Q: The target is a PDZ domain-containing protein from Gnathostomata: MAQDQDGHRQQDSHVMQAVSLNDMECDHLAALATRQVKIKRDPVYGFGFIAGGEKPVIVRAVSPGGPSEGRLIPGDQILAINDEGVSSVPRERVIDLVR

The starting minibinder is: QKELELVVRPPSKKEQKAGKEEEKEFLKRKLPIIFKGKEIILTMEEFMKFIRENFKFPTQKEEGDKLIISDDNGNVLEIDKKEEKENGFFPVNQ

Predicted starting complex, target first:
């Protein structure tokens, strides 16, 4: 039975399919998919995106012409803010960190 | 804070397609705001444009049940925090 690596790490769940990667291979591939982004606050746009959801918070919209255009896309999962991991924290903490 | 450093995981190919549709639906959602003592109902897209066009150095804070957006020119806009939950986050540090 193949092991499901799809972001169920915190739930300890393994939903199996015909083709699998072991946990270490999936963690490595997920880490390679992440990127570090620096966004400077703009006087007009602020940081220029709207986030939503929770655990993790995701990017909902990006302001055209703002500092996040070309740096963030809708659906990006926010895993850390200013070196603090936030993938499993309440959204209120995420709000505090970006405020 | 002048700079935000994020670590993000991009959506999968399937999630990217869904994310674009979700952004379109998100941008159509209605958001009541209080501006100059009047309730104005904007779409999320119109709200983003409204802030961009009318506020200079917008910042935000929470006061009681309200999210307050203000700027250097004395403009103040209020959003009920209930709307933050129903519509996801609002722009933070815009």
């Amino acid at each position: 039975m193949a092991q499901d690596q799809d972001g169920h790490r915190q739930q300890d769940s393994h939903v199996m399919q015909a083709v699998s990667l072991n946990d270490m291979e999936c963690d490595h591939l997920a880490a390679l998919a992440t990127r570090q982004v620096k966004i400077k606050r703009d006087p007009v746009y602020g940081f220029g995106f709207i986030a939503g959801g929770e655990k993790p918070v995701i990017v909902r919209a990006v302001s055209p012409g703002g500092p996040s255009e070309g740096r963030l896309i809708p659906g990006d999962q926010i895993l850390a803010i200013n070196d603090e991991g936030v993938s499993s924290v309440p959204r209120e903490r995420v709000i505090d960190l970006v405020r | 804070q002048k700079e935000l450093e994020l670590v993000v995981r991009p959506p999968s190919k399937k999630e990217q397609k869904a994310g674009k549709e979700e952004e379109k639906e998100f941008l159509k959602r209605k958001l009541p705001i209080i501006f100059k003592g009047k309730e104005i109902i904007l779409t999320m897209e119109e709200f983003m444009k409204f802030i961009r066009e009318n506020f200079k150095f917008p910042t935000q804070k929470e006061e009681g049940d309200k999210l307050i957006i203000s700027d250097d020119n004395g403009n103040v806009l209020e959003i009920d925090k209930k709307e933050e939950k129903e519509n996801g986050f609002f722009p933070v540090n815009q």

All structures and effects on binding here are model predictions, with no assay behind them.

Is the binder replacement p.Glu5Lys a predicted gain, loss, or wash?

A: A wash. Lysine turns a like-charge encounter with target Asp83 into a salt bridge but gives up a hydrogen bond to target Gln36, so the effects may cancel. The starting design remains the template, the best so far.

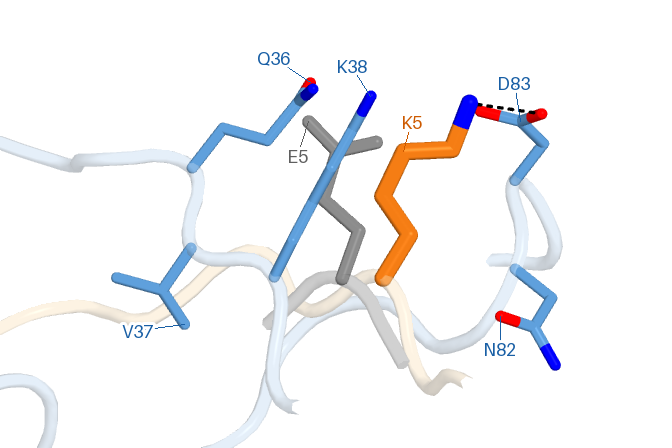
The p.Glu5Lys site, with the old side chain gray, the new one orange, and target residues including Gln36, Lys38 and Asp83 blue. Dashes in these pictures mark polar contacts in a single prediction; the description keeps to bonds found in a majority of the models.

Q: Is the p.Pro10Gln mutant predicted to be a poorer binder than the template?

A: No, a far better one, and it becomes the template. The loop proline only grazes the target, whereas glutamine hydrogen-bonds to target Arg35 and pairs backbones with target Ala33. Proline lacks a backbone NH, so gaining one plausibly extends the neighbouring strand's pairing.

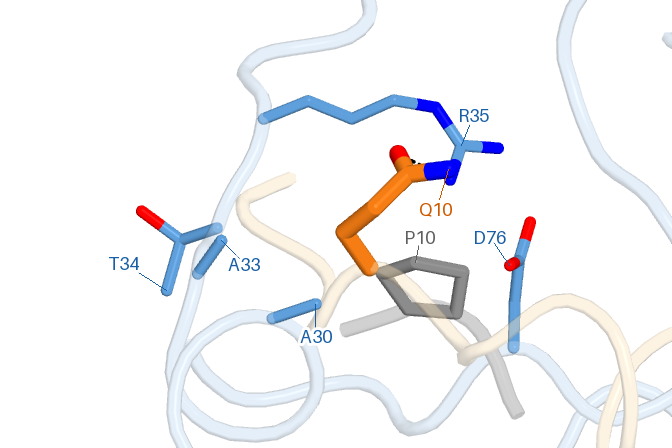
Replacement p.Pro10Gln beside target Ala33, Thr34 and Arg35.

Q: Describe how p.Leu4Ser/p.Arg52Lys is expected to bind compared with the template.

A: More weakly, in the model. Binder Leu4 reaches target Phe47, Phe49 and Val98, and small, polar serine keeps only Phe47 among these. Binder Lys52 retains arginine's contacts and adds a hydrogen bond to target Tyr45. Lost hydrophobic packing is the likelier cause, though neither replacement is isolated.

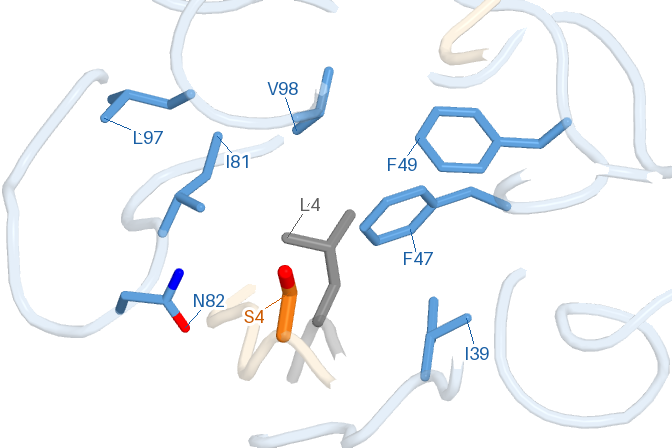
Replacement p.Leu4Ser among target Phe47, Phe49 and Val98.

Q: In the model, does p.Glu5Thr/p.Phe90Glu tighten or loosen the complex?

A: It loosens it. In a binder loop, Phe90 pairs backbones with target Ala51 and nestles against target Val57, Val94 and Ile95; glutamate abandons this nonpolar patch. Threonine also removes the salt bridge that binder Glu5 makes with target Lys38 in this template. Either loss could matter.

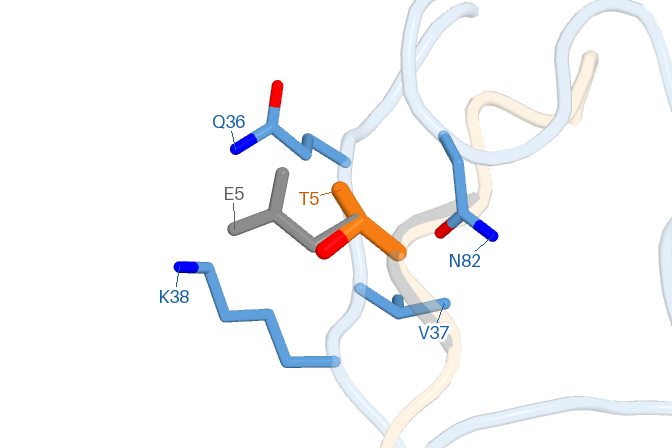
Replacement p.Glu5Thr near target Gln36, Lys38 and Asn82.

Q: Quick check on p.Gln1Arg/p.Leu6Ile: predicted gain, loss, or wash?

A: A wash. The binder's first residue exchanges hydrogen bonds with target Asn82, Leu97 and Arg99 for one to Arg41. Binder Ile6 keeps the strand pairing while shifting from target Leu72 and Ile81 to Phe49 and Ile78, apparently a fair hydrophobic trade.

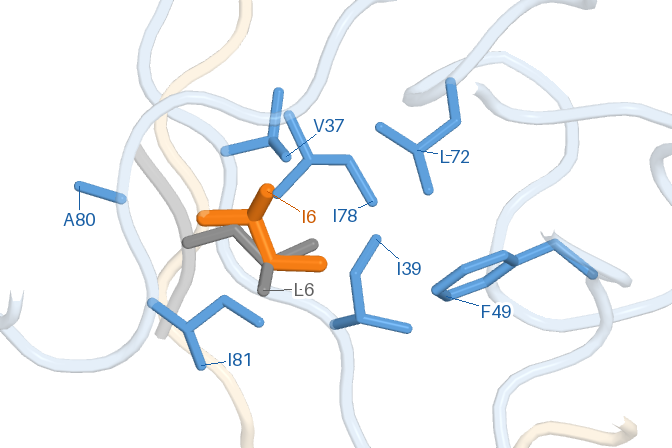
Replacement p.Leu6Ile among target Phe49, Leu72, Ile78 and Ile81.

Q: Is p.Gln94Glu predicted to make a poorer binder?

A: No, an equivalent one. The binder's last residue lets go of target Val98 and Arg99, while binder Glu62 gains a salt bridge to that arginine, perhaps compensating.

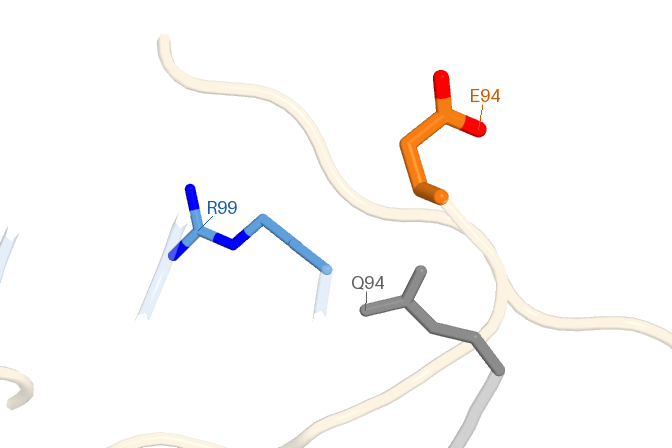
Replacement p.Gln94Glu near target Arg99, with the old binder laid onto the new pose.

Q: How does p.Val8Leu/p.Gln10Pro compare with the template?

A: It is predicted to bind more weakly. Leucine reaches target Val37 and Leu72, but restoring proline removes the glutamine's hydrogen bonds to target Ala33 and Arg35. Given the earlier result at binder position 10, proline is the probable cause.

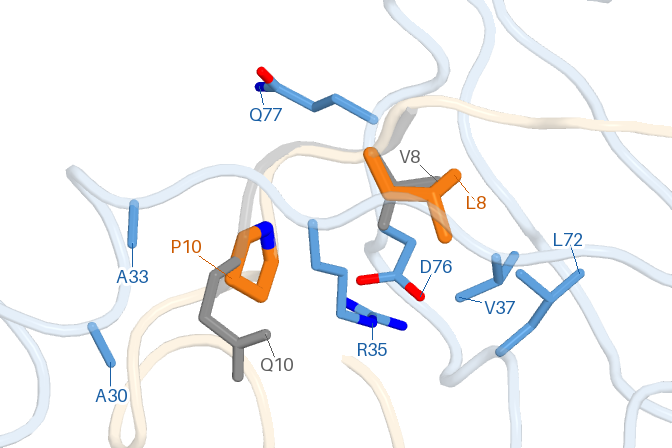
Replacements p.Val8Leu/p.Gln10Pro with target Ala33, Arg35, Val37 and Leu72.

Q: Does p.Arg52Glu/p.Phe90Asp tighten or loosen the modelled complex?

A: Neither, appreciably. Aspartate forfeits phenylalanine's hold on target Ala51 and the nonpolar patch, while binder Glu52, on a helix, gains a hydrogen bond to target Ser63. That might compensate, but the contacts do not fully explain why the loss is tolerated.

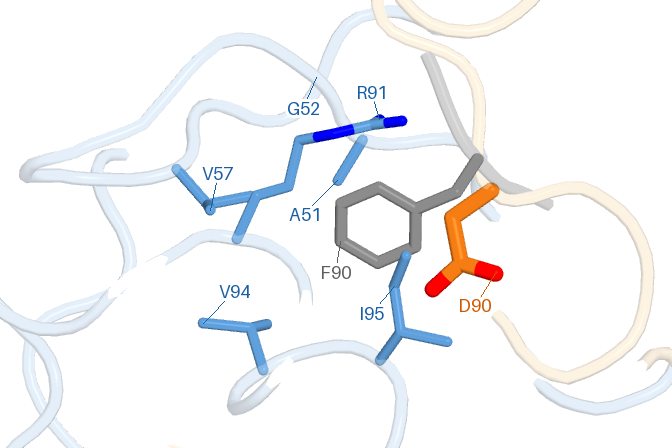
Replacement p.Phe90Asp with target Ala51, Val57, Val94 and Ile95.

Q: And p.Phe89Ala: predicted gain, loss, or wash?

A: A loss. This loop phenylalanine rests against target Ile50, and its backbone hydrogen-bonds to target Arg91. Alanine maintains neither contact, suggesting that the large ring helps seat the loop.

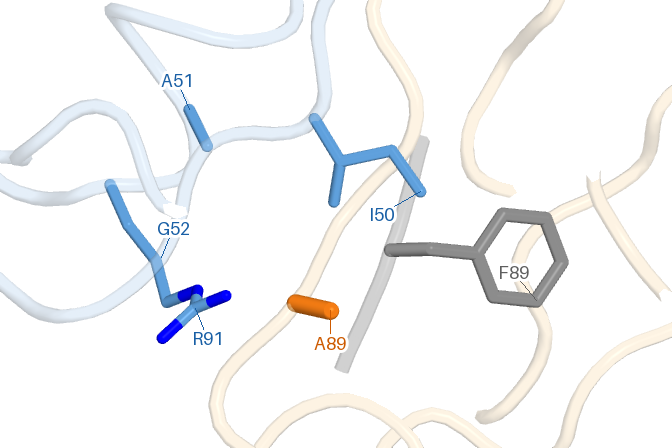
Replacement p.Phe89Ala beside target Ile50 and Arg91.

Q: Is p.Glu23Lys/p.Phe90Tyr a poorer binder in the predictions?

A: Yes, far poorer. From a binder helix, Glu23 touches target Ala61 and Pro74 and hydrogen-bonds to the backbone of target Val62. Lysine, whose side chain cannot accept such a bond, scarcely reaches the target. Tyrosine keeps much of phenylalanine's packing but loses target Val94 and the backbone bond to Ala51. Both replacements may contribute.

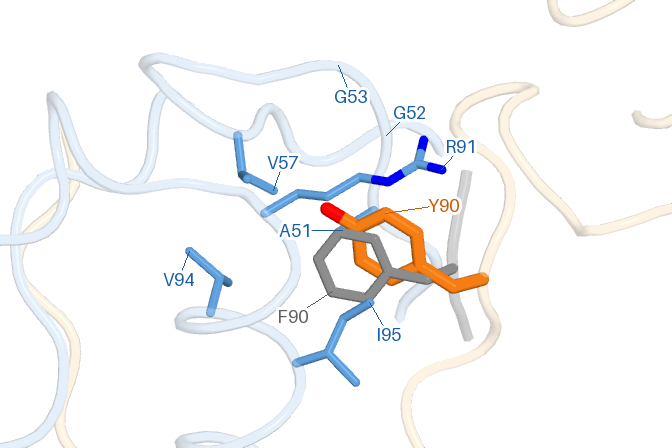
Replacement p.Phe90Tyr among target Ala51, Val57, Val94 and Ile95.

Q: Describe the expected binding of p.Glu23Val/p.Lys56Ile relative to the template.

A: The model has it binding far more weakly. Valine still touches target Pro74 but loses Ala61 and the hydrogen bond to Val62. Binder position 56 only brushes target Pro43 either way, which points to binder Glu23 without proving its role.

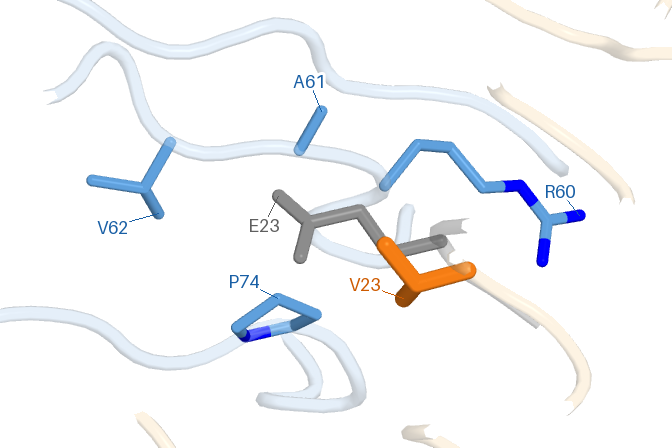
Replacement p.Glu23Val facing target Ala61, Val62 and Pro74.

Q: In the model, does p.Phe90Lys tighten or loosen the complex?

A: It loosens it. Lysine finds no lasting contact, and binder Phe89 takes over target Ala51 and Val57 while leaving Ile50. A charge seems ill suited to this patch, although the aspartate double mutant shows that it need not always bring a net loss.

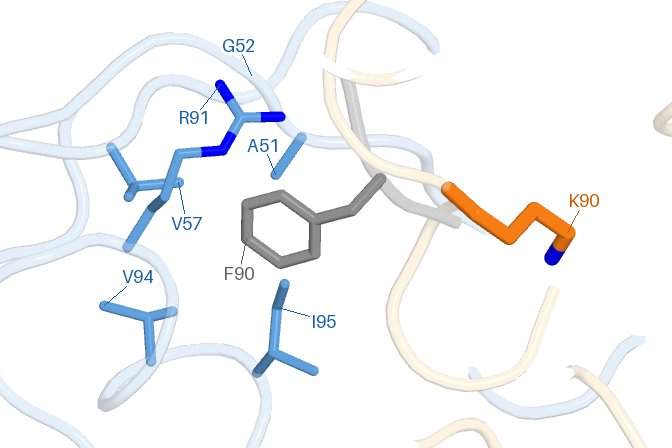
Replacement p.Phe90Lys with target Ala51, Val57 and Ile95.

Q: Quick check on p.Pro58Ala/p.Pro91Leu: predicted gain, loss, or wash?

A: A gain, and both replacements enter the template. Binder Ala58 keeps the backbone hydrogen bond to target Arg41. Binder Leu91 settles against target Ile50, which proline only skims, and the tail's backbone pairing moves from target Phe49 to Phe47. The visible changes centre on the tail, but neither replacement can take sole credit.

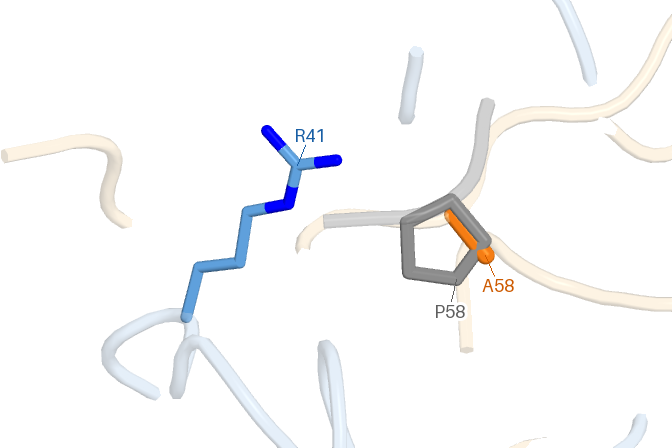
Replacement p.Pro58Ala beside target Arg41.

Q: Is p.Val92Ala predicted to bind more poorly than this template?

A: No, about equally. The shorter loop side chain loses target Val98, but its backbone now pairs with target Phe49, possibly offsetting the lost packing.

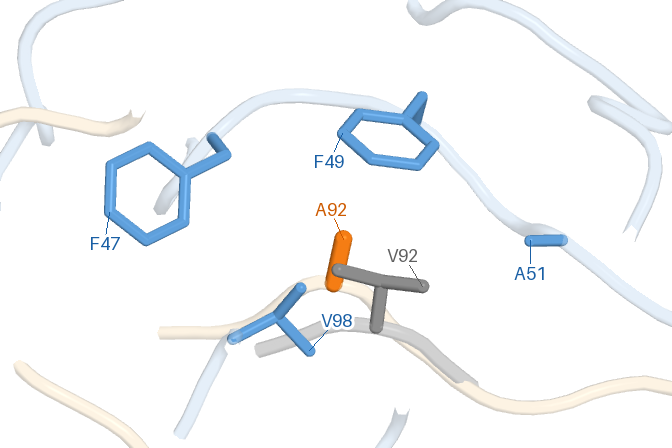
Replacement p.Val92Ala near target Phe47, Phe49 and Val98.

Q: How is p.Gln10Lys/p.Phe90Ile expected to bind?

A: Much as the template does, by prediction. Lysine loses the hydrogen bond to target Arg35 but preserves backbone pairing with Ala33. Isoleucine retains the backbone bond to target Ala51 and contact with Val57 and Ile95. These shared features may matter more than the exact side chains.

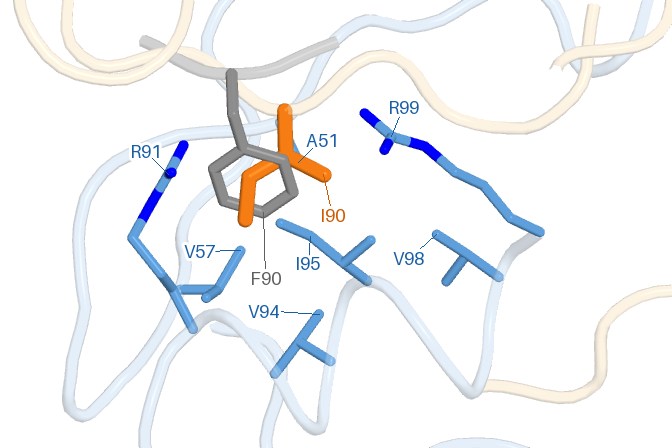
Replacement p.Phe90Ile among target Ala51, Val57, Arg91 and Ile95.

Q: Does p.Leu6Ile alone tighten or loosen the modelled complex?

A: Neither. It again trades target Leu72 and Ile81 for Phe49 and Ile78 while staying paired with target Val37. Either hydrophobic shape seems to fit.

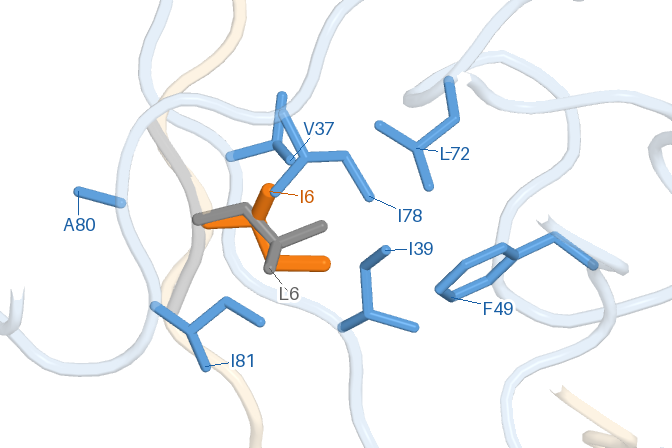
Replacement p.Leu6Ile with target Val37, Phe49, Leu72 and Ile78.

Q: For p.Val8Arg, is the prediction a gain, loss, or wash?

A: A wash. Arginine gives up much of valine's packing but forms a salt bridge with target Asp76 and a hydrogen bond to the backbone of target Arg71. Strand pairing with target Arg35 survives, and the polar contacts may repay the loss.

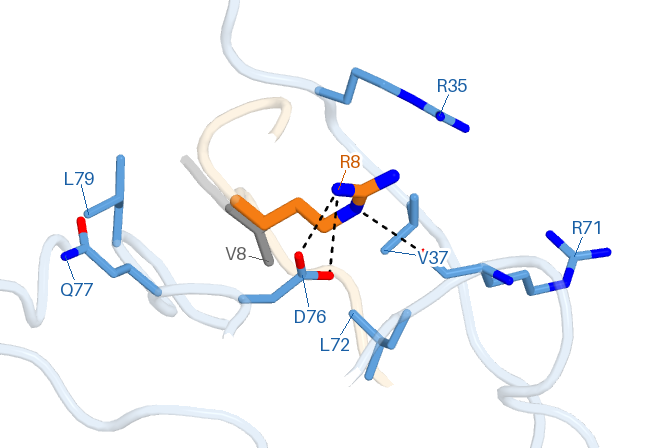
Replacement p.Val8Arg near target Arg35, Arg71 and Asp76.

Q: Is the p.Phe57Pro mutant predicted to be a poorer binder?

A: No, a better one, and it becomes the template. Proline still lies against target Pro43, though without phenylalanine's backbone hydrogen bond. Elsewhere, target Arg99 gains a salt bridge with binder Glu84 and a hydrogen bond to the backbone of binder Leu91. Proline may steady a useful loop shape, but the local contacts do not explain the gain.

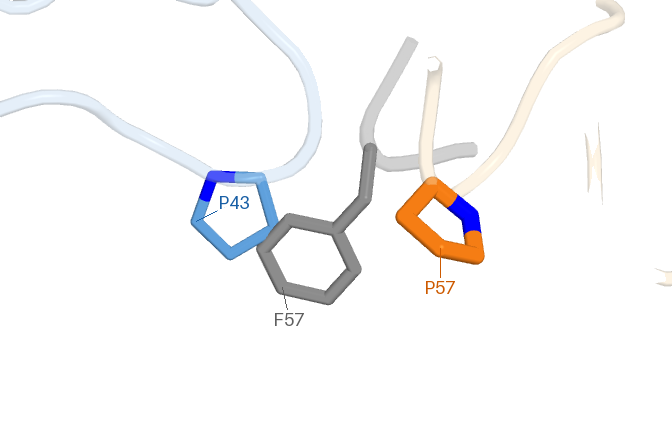
Replacement p.Phe57Pro beside target Pro43, with the old binder laid onto the new pose.

Q: Describe the predicted binding of p.Arg9Lys compared with the template.

A: It is about the same, so the template stays. Lysine keeps the strand's backbone pairing with target Gln77 and still lies along Gln77 and Leu79. Arginine's side-chain hydrogen bond to that glutamine appears dispensable.

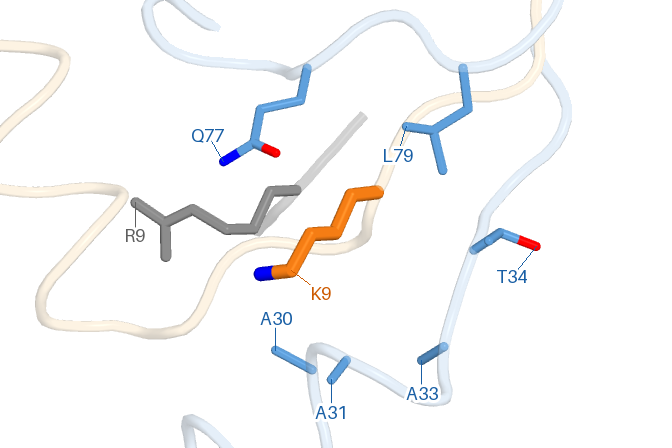
Replacement p.Arg9Lys alongside target Gln77 and Leu79.

Q: Which design comes out best overall?

A: The one carrying p.Pro10Gln/p.Phe57Pro/p.Pro58Ala/p.Pro91Leu, which has a confidently modelled interface and is predicted to bind far better than the start: QKELELVVRQPSKKEQKAGKEEEKEFLKRKLPIIFKGKEIILTMEEFMKFIRENFKPATQKEEGDKLIISDDNGNVLEIDKKEEKENGFFLVNQ

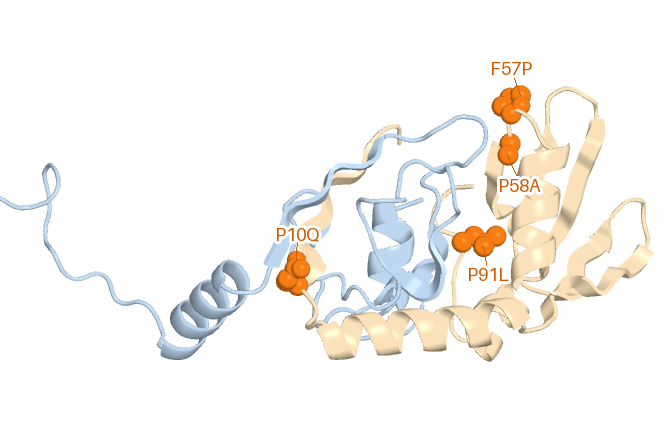
The whole final complex, with the target pale blue, the binder pale orange, and side chains that differ from the start as orange spheres.

Q: What does this target want from a binder?

A: The predictions favor a binder whose first strand pairs with the target's backbone, extended by a residue at position 10 that can bond to target Ala33, as glutamine and lysine do. Hydrophobic side chains suit binder positions 4 and 6, while 5, 8 and 9 tolerate certain charged substitutes. On the binder's helix, they favor Glu23, probably as an acceptor for the backbone of target Val62.

In the binder's tail, they favor Phe89 against target Ile50, and phenylalanine or isoleucine at position 90 against target Val57 and Ile95. Binder Pro57 is favored too, as are Ala58 and Leu91 together.

They argue against proline at binder position 10, alanine at 89 and lysine at 90. Judging only from double mutants, serine at 4, lysine or valine at 23, and glutamate or tyrosine at 90 also look best avoided.